# Editing a nanobody against a DUF697 domain-containing protein

An arginine stood out on the helical face of the target, a DUF697 domain-containing protein from Burkholderiales, offering a positive charge beside a largely hydrophobic patch. The binder was a nanobody. Every structure and binding outcome here was computed, not measured.

Target sequence: MANELFLPPSTLEDIEATKSRCKALVTKRALMSAGVSMVPIPGLDFATDVGLLMRLLPEINRLFGLTPAQIERLNPRKQILVYRAMVTFGGALIGRLVTQSLVIQTLKSVGIRLTTKQATKYVPIAGQALSAALGFTAIRYVGLKHIEDCVRVLKGVINDEQQAAAGYPKAERVR

Starting nanobody: QVQLQESGGGLVQPGGSLRLSCAASGTDYNILDMGWYRQAPGKERELVASIFSDDDTIYAESVEGRFTISRDNVKNTLYLQMNSLKPEDTAMYYCRDYLTNSWGQGTQVTVSS

Predicted structure:
Amino acid sequence: MANELFLPPSTLEDIEATKSRCKALVTKRALMSAGVSMVPIPGLDFATDVGLLMRLLPEINRLFGLTPAQIERLNPRKQILVYRAMVTFGGALIGRLVTQSLVIQTLKSVGIRLTTKQATKYVPIAGQALSAALGFTAIRYVGLKHIEDCVRVLKGVINDEQQAAAGYPKAERVR
Amino acid sequence: QVQLQESGGGLVQPGGSLRLSCAASGTDYNILDMGWYRQAPGKERELVASIFSDDDTIYAESVEGRFTISRDNVKNTLYLQMNSLKPEDTAMYYCRDYLTNSWGQGTQVTVSS
Repeated sequence: MANELFLPPSTLEDIEATKSRCKALVTKRALMSAGVSMVPIPGLDFATDVGLLMRLLPEINRLFGLTPAQIERLNPRKQILVYRAMVTFGGALIGRLVTQSLVIQTLKSVGIRLTTKQATKYVPIAGQALSAALGFTAIRYVGLKHIEDCVRVLKGVINDEQQAAAGYPKAERVR
Repeated sequence: QVQLQESGGGLVQPGGSLRLSCAASGTDYNILDMGWYRQAPGKERELVASIFSDDDTIYAESVEGRFTISRDNVKNTLYLQMNSLKPEDTAMYYCRDYLTNSWGQGTQVTVSS
């Protein structure tokens, strides 16, 4: 049973409060993953990162009210607005079951991106050692990116609801 | 190759202040996520403060309100301003770059009562 079936935050103030809570959660979990070890252990750090994200990403979805179960319990009009906003603004994780394979793919793609976009070319790195050291940065990057996607989805829903409440129905798209 | 060098430690009386610096050697080190750690004799190394790519910060409860972490992205230098120092703050202080898991050699801070 989902222990809490929150409705999505419905005001900009509630969205910001949820964003702040999730950001603190992401940062705390990334720092726990970083630990104090000076010696990377290949594979163990990656498995720890996968495990943390398997818990963290669904929790972010739940706090924003955007798990599949939470979306399913919304009234039909709200569901349509949420799904529409997910198409426009959502990432790969919103409204989905977070699987181990999805987390692994996400971590690997972020690790490649970080090593190619950061100034790490002057670090004497065996690729294995760099991958083990990316735990904090990769976890925080993935978590923060997902939070921002959730925020964009919910702001889209609020904007559409406000237009409907003002008596200016959103124009239908014929494209 | 990124190397981190701390400086600014020393002996200070309780209530005093110190400013630690952590300079990286290297020409292209946009170090985005960094932290200060400390290790007192006979104790495990512990987090003191961290600063992240979005300039968000986190502090250990024991130093919050007294210590301030900051970064100068032009000089690529990490700082720790330590005010209202207590004997419990006596430790070897290390800077850390989370991306590369690089640590400095440390700088000693001694607060003698």

Numbering runs sequentially along each chain, with no antibody scheme. That arginine, Arg140, formed salt bridges with the binder's CDR2, while CDR3 and the framework covered the target's Ala34 to Met38 stretch. Each trial edited the best nanobody so far, called the parent, and was compared with it.

## Trial 1: Tyr29Leu

Tyr29, in CDR1, had no lasting contact with the target. Tyr29Leu had a neutral influence on predicted binding, and the parent stayed. Leucine found no partner either, and a new contact between the binder's Asn30 and the target's Gln118 apparently added little.

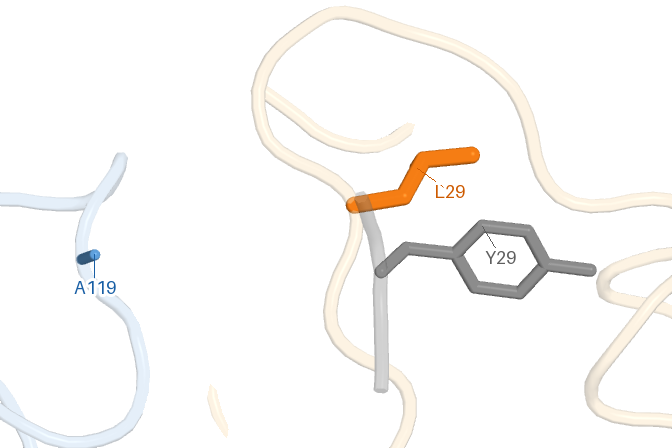
Tyr29Leu near the target's Ala119, with the old side chain gray, the new one orange and target residues blue. These views use one predicted model apiece and draw its polar contacts as dashes; some don't hold up in repeat predictions, and the text doesn't count them.

## Trial 2: Leu99Met

Leu99, in CDR3, lay against the target's Gln118, Leu134 and Thr137. The Leu99Met variant's modelled grip was about as tight as before, and the edit was not kept. Methionine lost Thr137 but retained the others, probably supplying a similar hydrophobic surface.

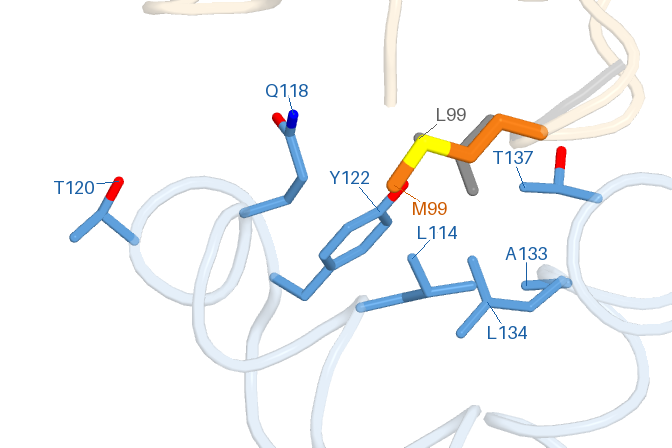
Leu99Met with the target's Gln118, Leu134 and Thr137.

## Trial 3: Asn101Gly

Asn101, also in CDR3, rested on the target's Ala133. Given Asn101Gly, predicted binding dropped sharply, and the parent stood. The variant could not be placed reliably. So small a contact hardly explained this; perhaps asparagine helped shape the loop.

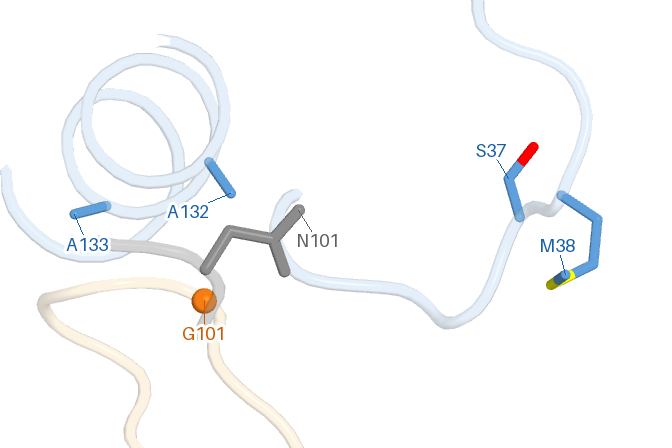
Asn101Gly near the target's Ala132 and Ala133.

## Trial 4: Arg96Gly + Leu99Ser

Arg96, in CDR3, touched the target's Ala34 and hydrogen-bonded to the backbone there and at Gly35. Leu99 met the target's Gln118, Leu134 and Thr137. The pair strongly disfavored modelled binding and was discarded. No dependable pose emerged, and lost hydrogen bonds, lost hydrophobic bulk or both could have been responsible.

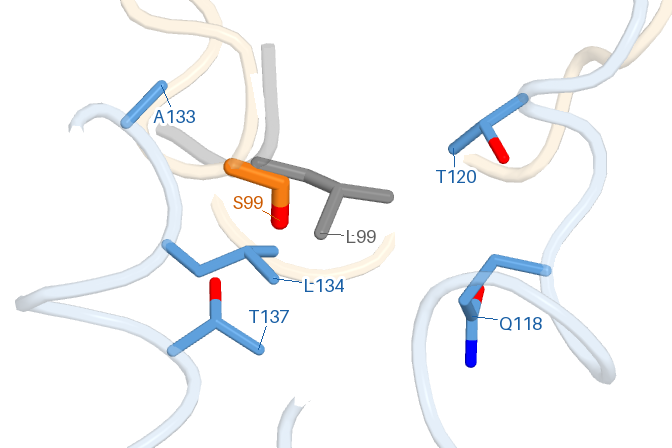
Leu99Ser, laid onto the parent's pose, with the target's Gln118, Leu134 and Thr137.

## Trial 5: Asp28Glu

Asp28, in CDR1, leaned on the target's Ala119. The Asp28Glu variant's computed grip was essentially unchanged, so the parent remained. Glutamate made no steady contact, suggesting that the one with Ala119 was dispensable.

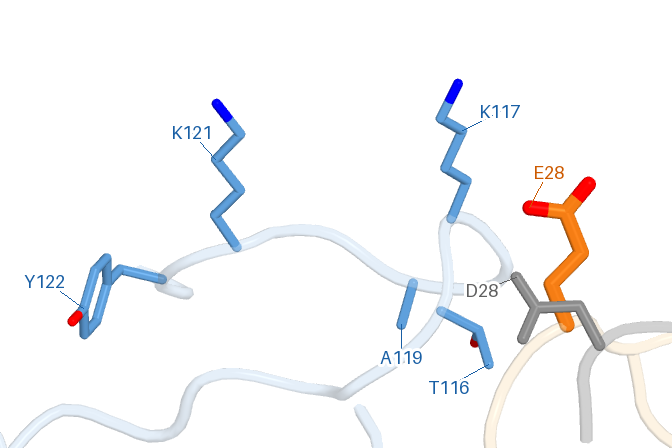
Asp28Glu near the target's Lys117, Ala119 and Lys121.

## Trial 6: Asp33Ala

Asp33, in CDR1, sat against the target's Phe136 and hydrogen-bonded to Thr137. With Asp33Ala, predicted binding fell steeply, and the edit was dropped. The complex became uncertain, plausibly because alanine could not accept a hydrogen bond from the threonine hydroxyl.

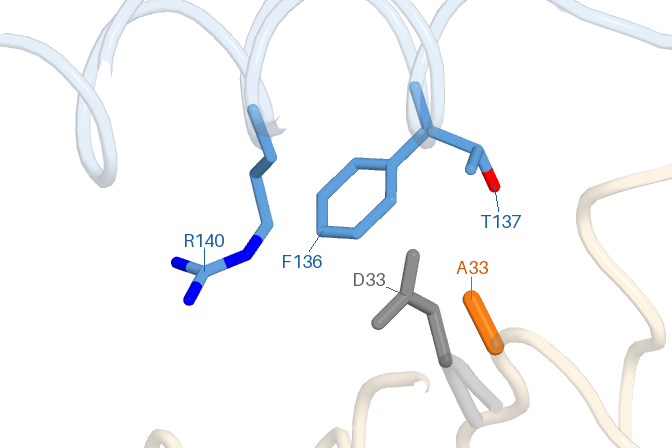
Asp33Ala with the target's Phe136, Thr137 and Arg140.

## Trial 7: Ile58Val

Ile58, in CDR2, contacted the target's Leu31. Ile58Val favored predicted binding, and the variant became the parent. Valine still met Leu31, and the binder's framework Arg45 now reached the target's Met38. Losing a methyl group may have let the nanobody settle differently while preserving the hydrophobic contact.

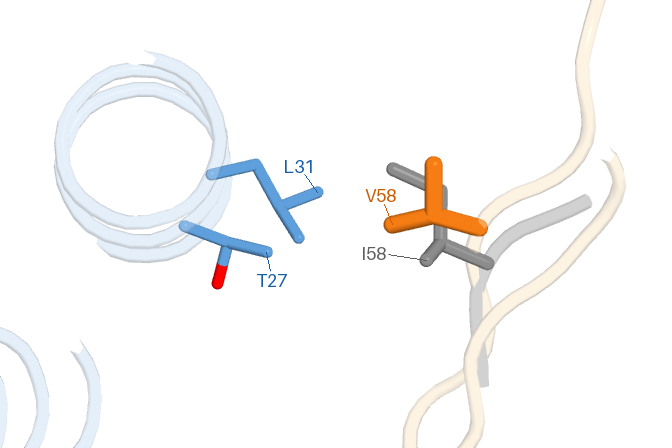
Ile58Val with the target's Thr27 and Leu31.

## Trial 8: Ser50Gly + Asp56Tyr

In CDR2, Ser50 grazed the target's Leu31, and Asp56 formed a salt bridge with Arg140. This variant's modelled grip was much tighter, and both edits were carried forward.

Gly50 had no stable contact, but Tyr56 spread over the target's Lys23, Ala24 and Thr27, and the binder's Asn101 regained Ala133. A broad ring against that helix may have been worth more than an exposed ion pair, especially as the binder's Asp54 also paired with Arg140. Neither edit was tested alone.

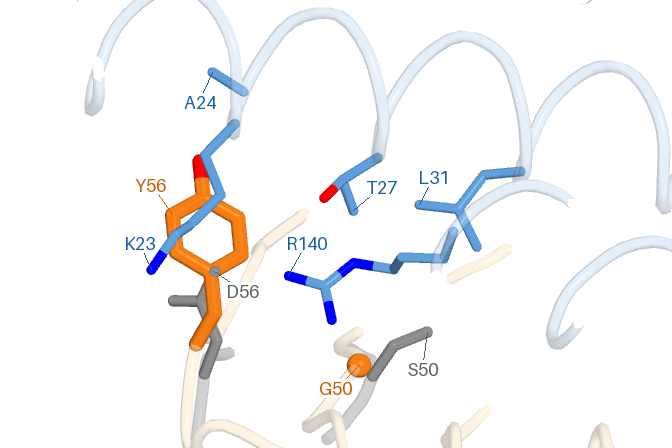
Ser50Gly + Asp56Tyr with the target's Lys23, Ala24, Thr27, Leu31 and Arg140.

## Trial 9: Phe52Met + Thr100Trp + Asn101Leu

Phe52, in CDR2, nestled among the target's Thr27, Leu31, Phe136 and Arg140. In CDR3, Thr100 skimmed the target's Ala133 and Asn101 rested on it. Predicted binding plunged, and the parent was retained. No trustworthy arrangement was found. Removing the central ring was one possible cause, crowding CDR3 another.

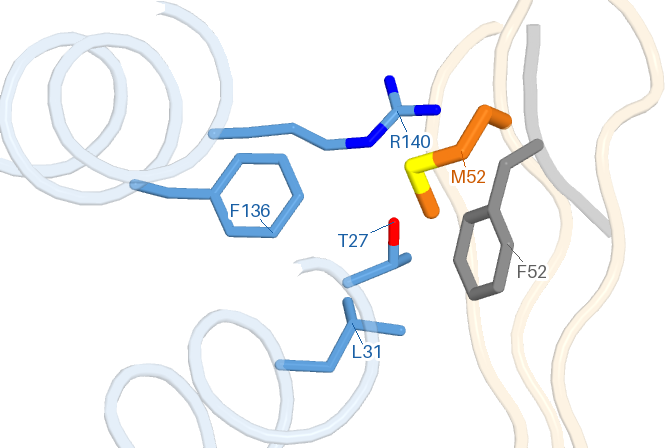
Phe52Met with the target's Thr27, Leu31, Phe136 and Arg140.

## Trial 10: Asp33Ala + Tyr56Ile + Thr100Ser

Asp33 engaged the target's Phe136 and Thr137, Tyr56 covered Lys23, Ala24 and Thr27, and Thr100 brushed Ala133. These edits heavily disfavored computed binding and were set aside. The pose was unresolved. Asp33Ala had done as much alone, so little could be learned about the other edits.

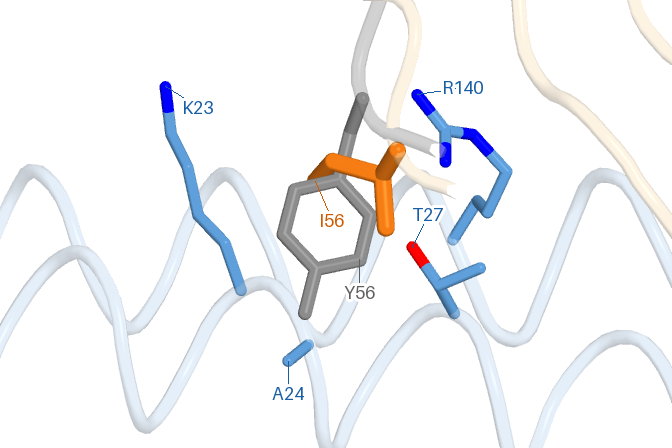
Tyr56Ile with the target's Lys23, Ala24, Thr27 and Arg140.

## Trial 11: Asp28Trp + Tyr98Trp

Asp28 no longer held the target, whereas Tyr98, in CDR3, fitted against the target's Leu31, Ala34 and Phe136. The variant's predicted grip was far looser, and the parent stayed. Its placement was unreliable. An indole may have been too large for the tyrosine's niche, though Trp28 could also have contributed.

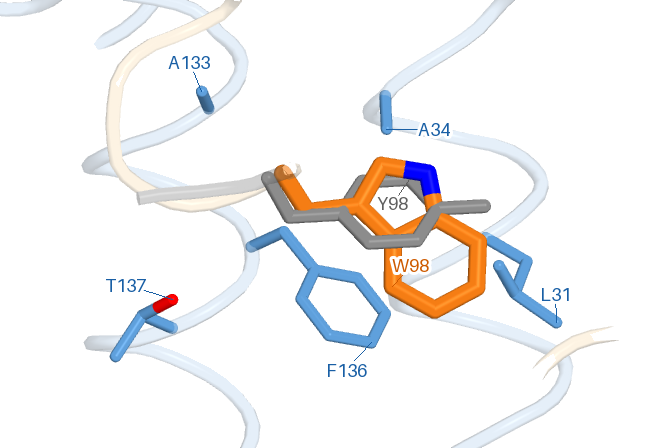
Tyr98Trp, overlaid on the parent's pose, with the target's Leu31, Ala34 and Phe136.

## Trial 12: Asp33Leu + Arg96Leu

Asp33 touched the target's Phe136 and hydrogen-bonded to Thr137, while Arg96 bonded to the backbone of Ala34 and Gly35. Given both leucines, modelled binding dropped greatly, and neither was kept. No convincing complex formed, suggesting that hydrophobic bulk could not replace hydrogen bonding at one or both sites.

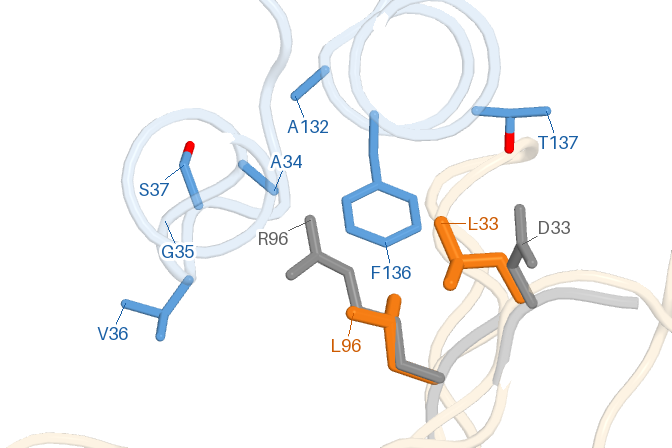
Asp33Leu + Arg96Leu, laid onto the parent's pose, with the target's Ala34, Gly35, Phe136 and Thr137.

## Trial 13: Asp28Ala + Asp54Asn + Leu99Ile

Asp28 had no regular partner, Asp54 in CDR2 formed salt bridges with the target's Lys23 and Arg140, and Leu99 touched Thr137. The combination strongly disfavored predicted binding and was discarded. Its position on the target was uncertain. Neutralizing Asp54 between positive charges was a likely culprit, but was not isolated.

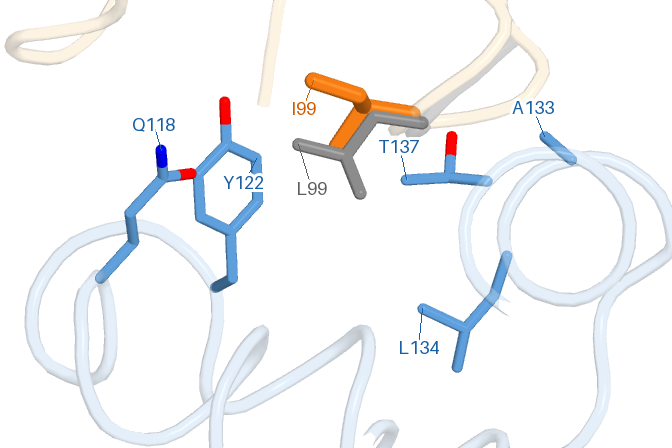
Leu99Ile, overlaid on the parent's pose, with the target's Gln118, Leu134 and Thr137.

## Trial 14: Asp28Gly

Asp28 still lacked a steady contact. The Asp28Gly variant's computed grip was about the same, leaving the parent in place. Glycine just reached the target's Gln118, and the binder's Asn101 slipped off Ala133; both contacts seemed peripheral.

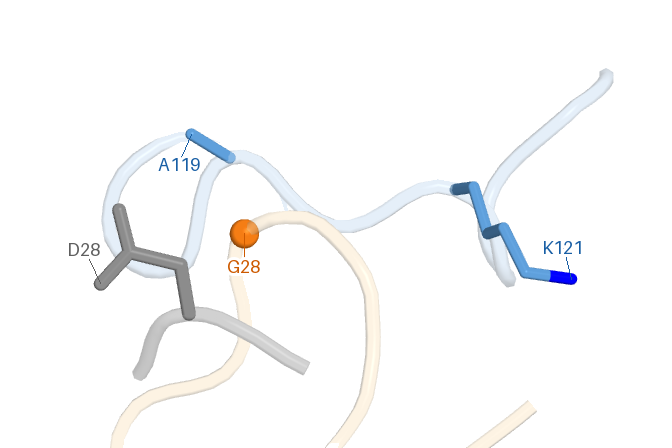
Asp28Gly near the target's Ala119 and Lys121.

## Trial 15: Asp28Met + Tyr29Trp + Ser53Tyr

Asp28 remained unengaged, Tyr29 grazed the target's Gln118, and Ser53, in CDR2, lightly touched Arg140. With these edits, predicted binding rose, and the variant became the parent.

Met28 found no lasting partner and Trp29 only skimmed the target's Ala119, but Tyr53 lay against Tyr141 and Leu144. Covering that aromatic and aliphatic surface was a plausible source of the gain, though no variant separated the edits.

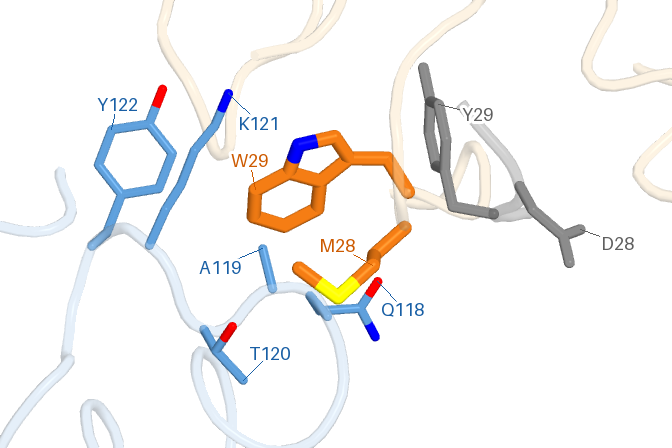
Asp28Met + Tyr29Trp near the target's Gln118, Ala119 and Lys121.

## Trial 16: Asp54Glu

Asp54 bridged the target's Lys23 and Arg140. Asp54Glu sharply disfavored modelled binding and was not kept. The variant had no credible pose despite retaining the charge, so the extra methylene probably put the carboxylate out of register.

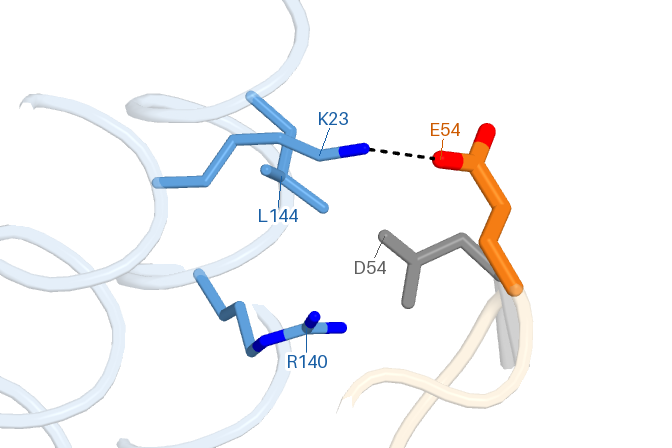
Asp54Glu with the target's Lys23, Arg140 and Leu144.

## What the target wants

The best design came from trial 15 and carried Asp28Met + Tyr29Trp + Ser50Gly + Ser53Tyr + Asp56Tyr + Ile58Val. It was predicted to bind far better than the starting nanobody, through a confidently modelled interface.

Final nanobody: QVQLQESGGGLVQPGGSLRLSCAASGTMWNILDMGWYRQAPGKERELVAGIFYDDYTVYAESVEGRFTISRDNVKNTLYLQMNSLKPEDTAMYYCRDYLTNSWGQGTQVTVSS

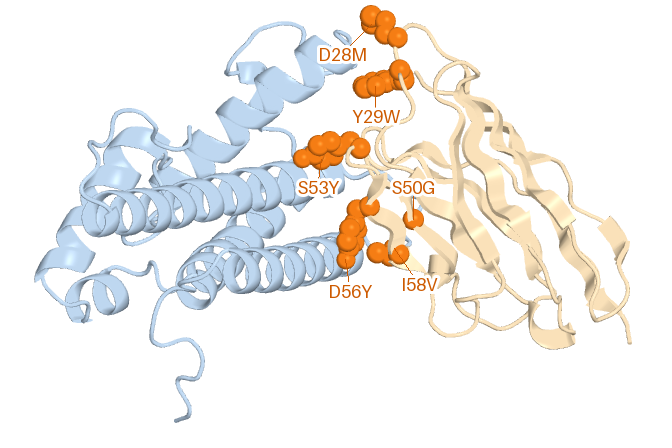
The final complex, with the target pale blue, the binder pale orange and side chains that differ from the start as orange spheres.

The predictions favored precisely placed polar groups on the binder: Asp54 between the target's Lys23 and Arg140, and Asp33 at Thr137. Arg96, bonded to the target's Ala34 and Gly35 backbone, also looked worth keeping, though it was never changed alone.

Around these, the models favored aromatic rings, on evidence from contacts and combined edits. The binder's Phe52 and Tyr98 shared the target's Leu31 and Phe136, Tyr53 covered Tyr141 and Leu144, and Tyr56 finished against Lys23, Thr27 and Arg140. Binder position 58 preferred valine to isoleucine, and 99 accepted leucine or methionine. The unedited framework residues Tyr37, Arg45 and Trp103 covered the target's Val36 to Met38 loop, with Leu47 on Leu31.

Binder positions 28 and 29 seemed comparatively permissive. The predictions argued against lengthening Asp54, stripping Asp33 of its carboxylate or putting glycine at 101, and, less certainly, against neutralizing Asp54, replacing Phe52 or enlarging Tyr98.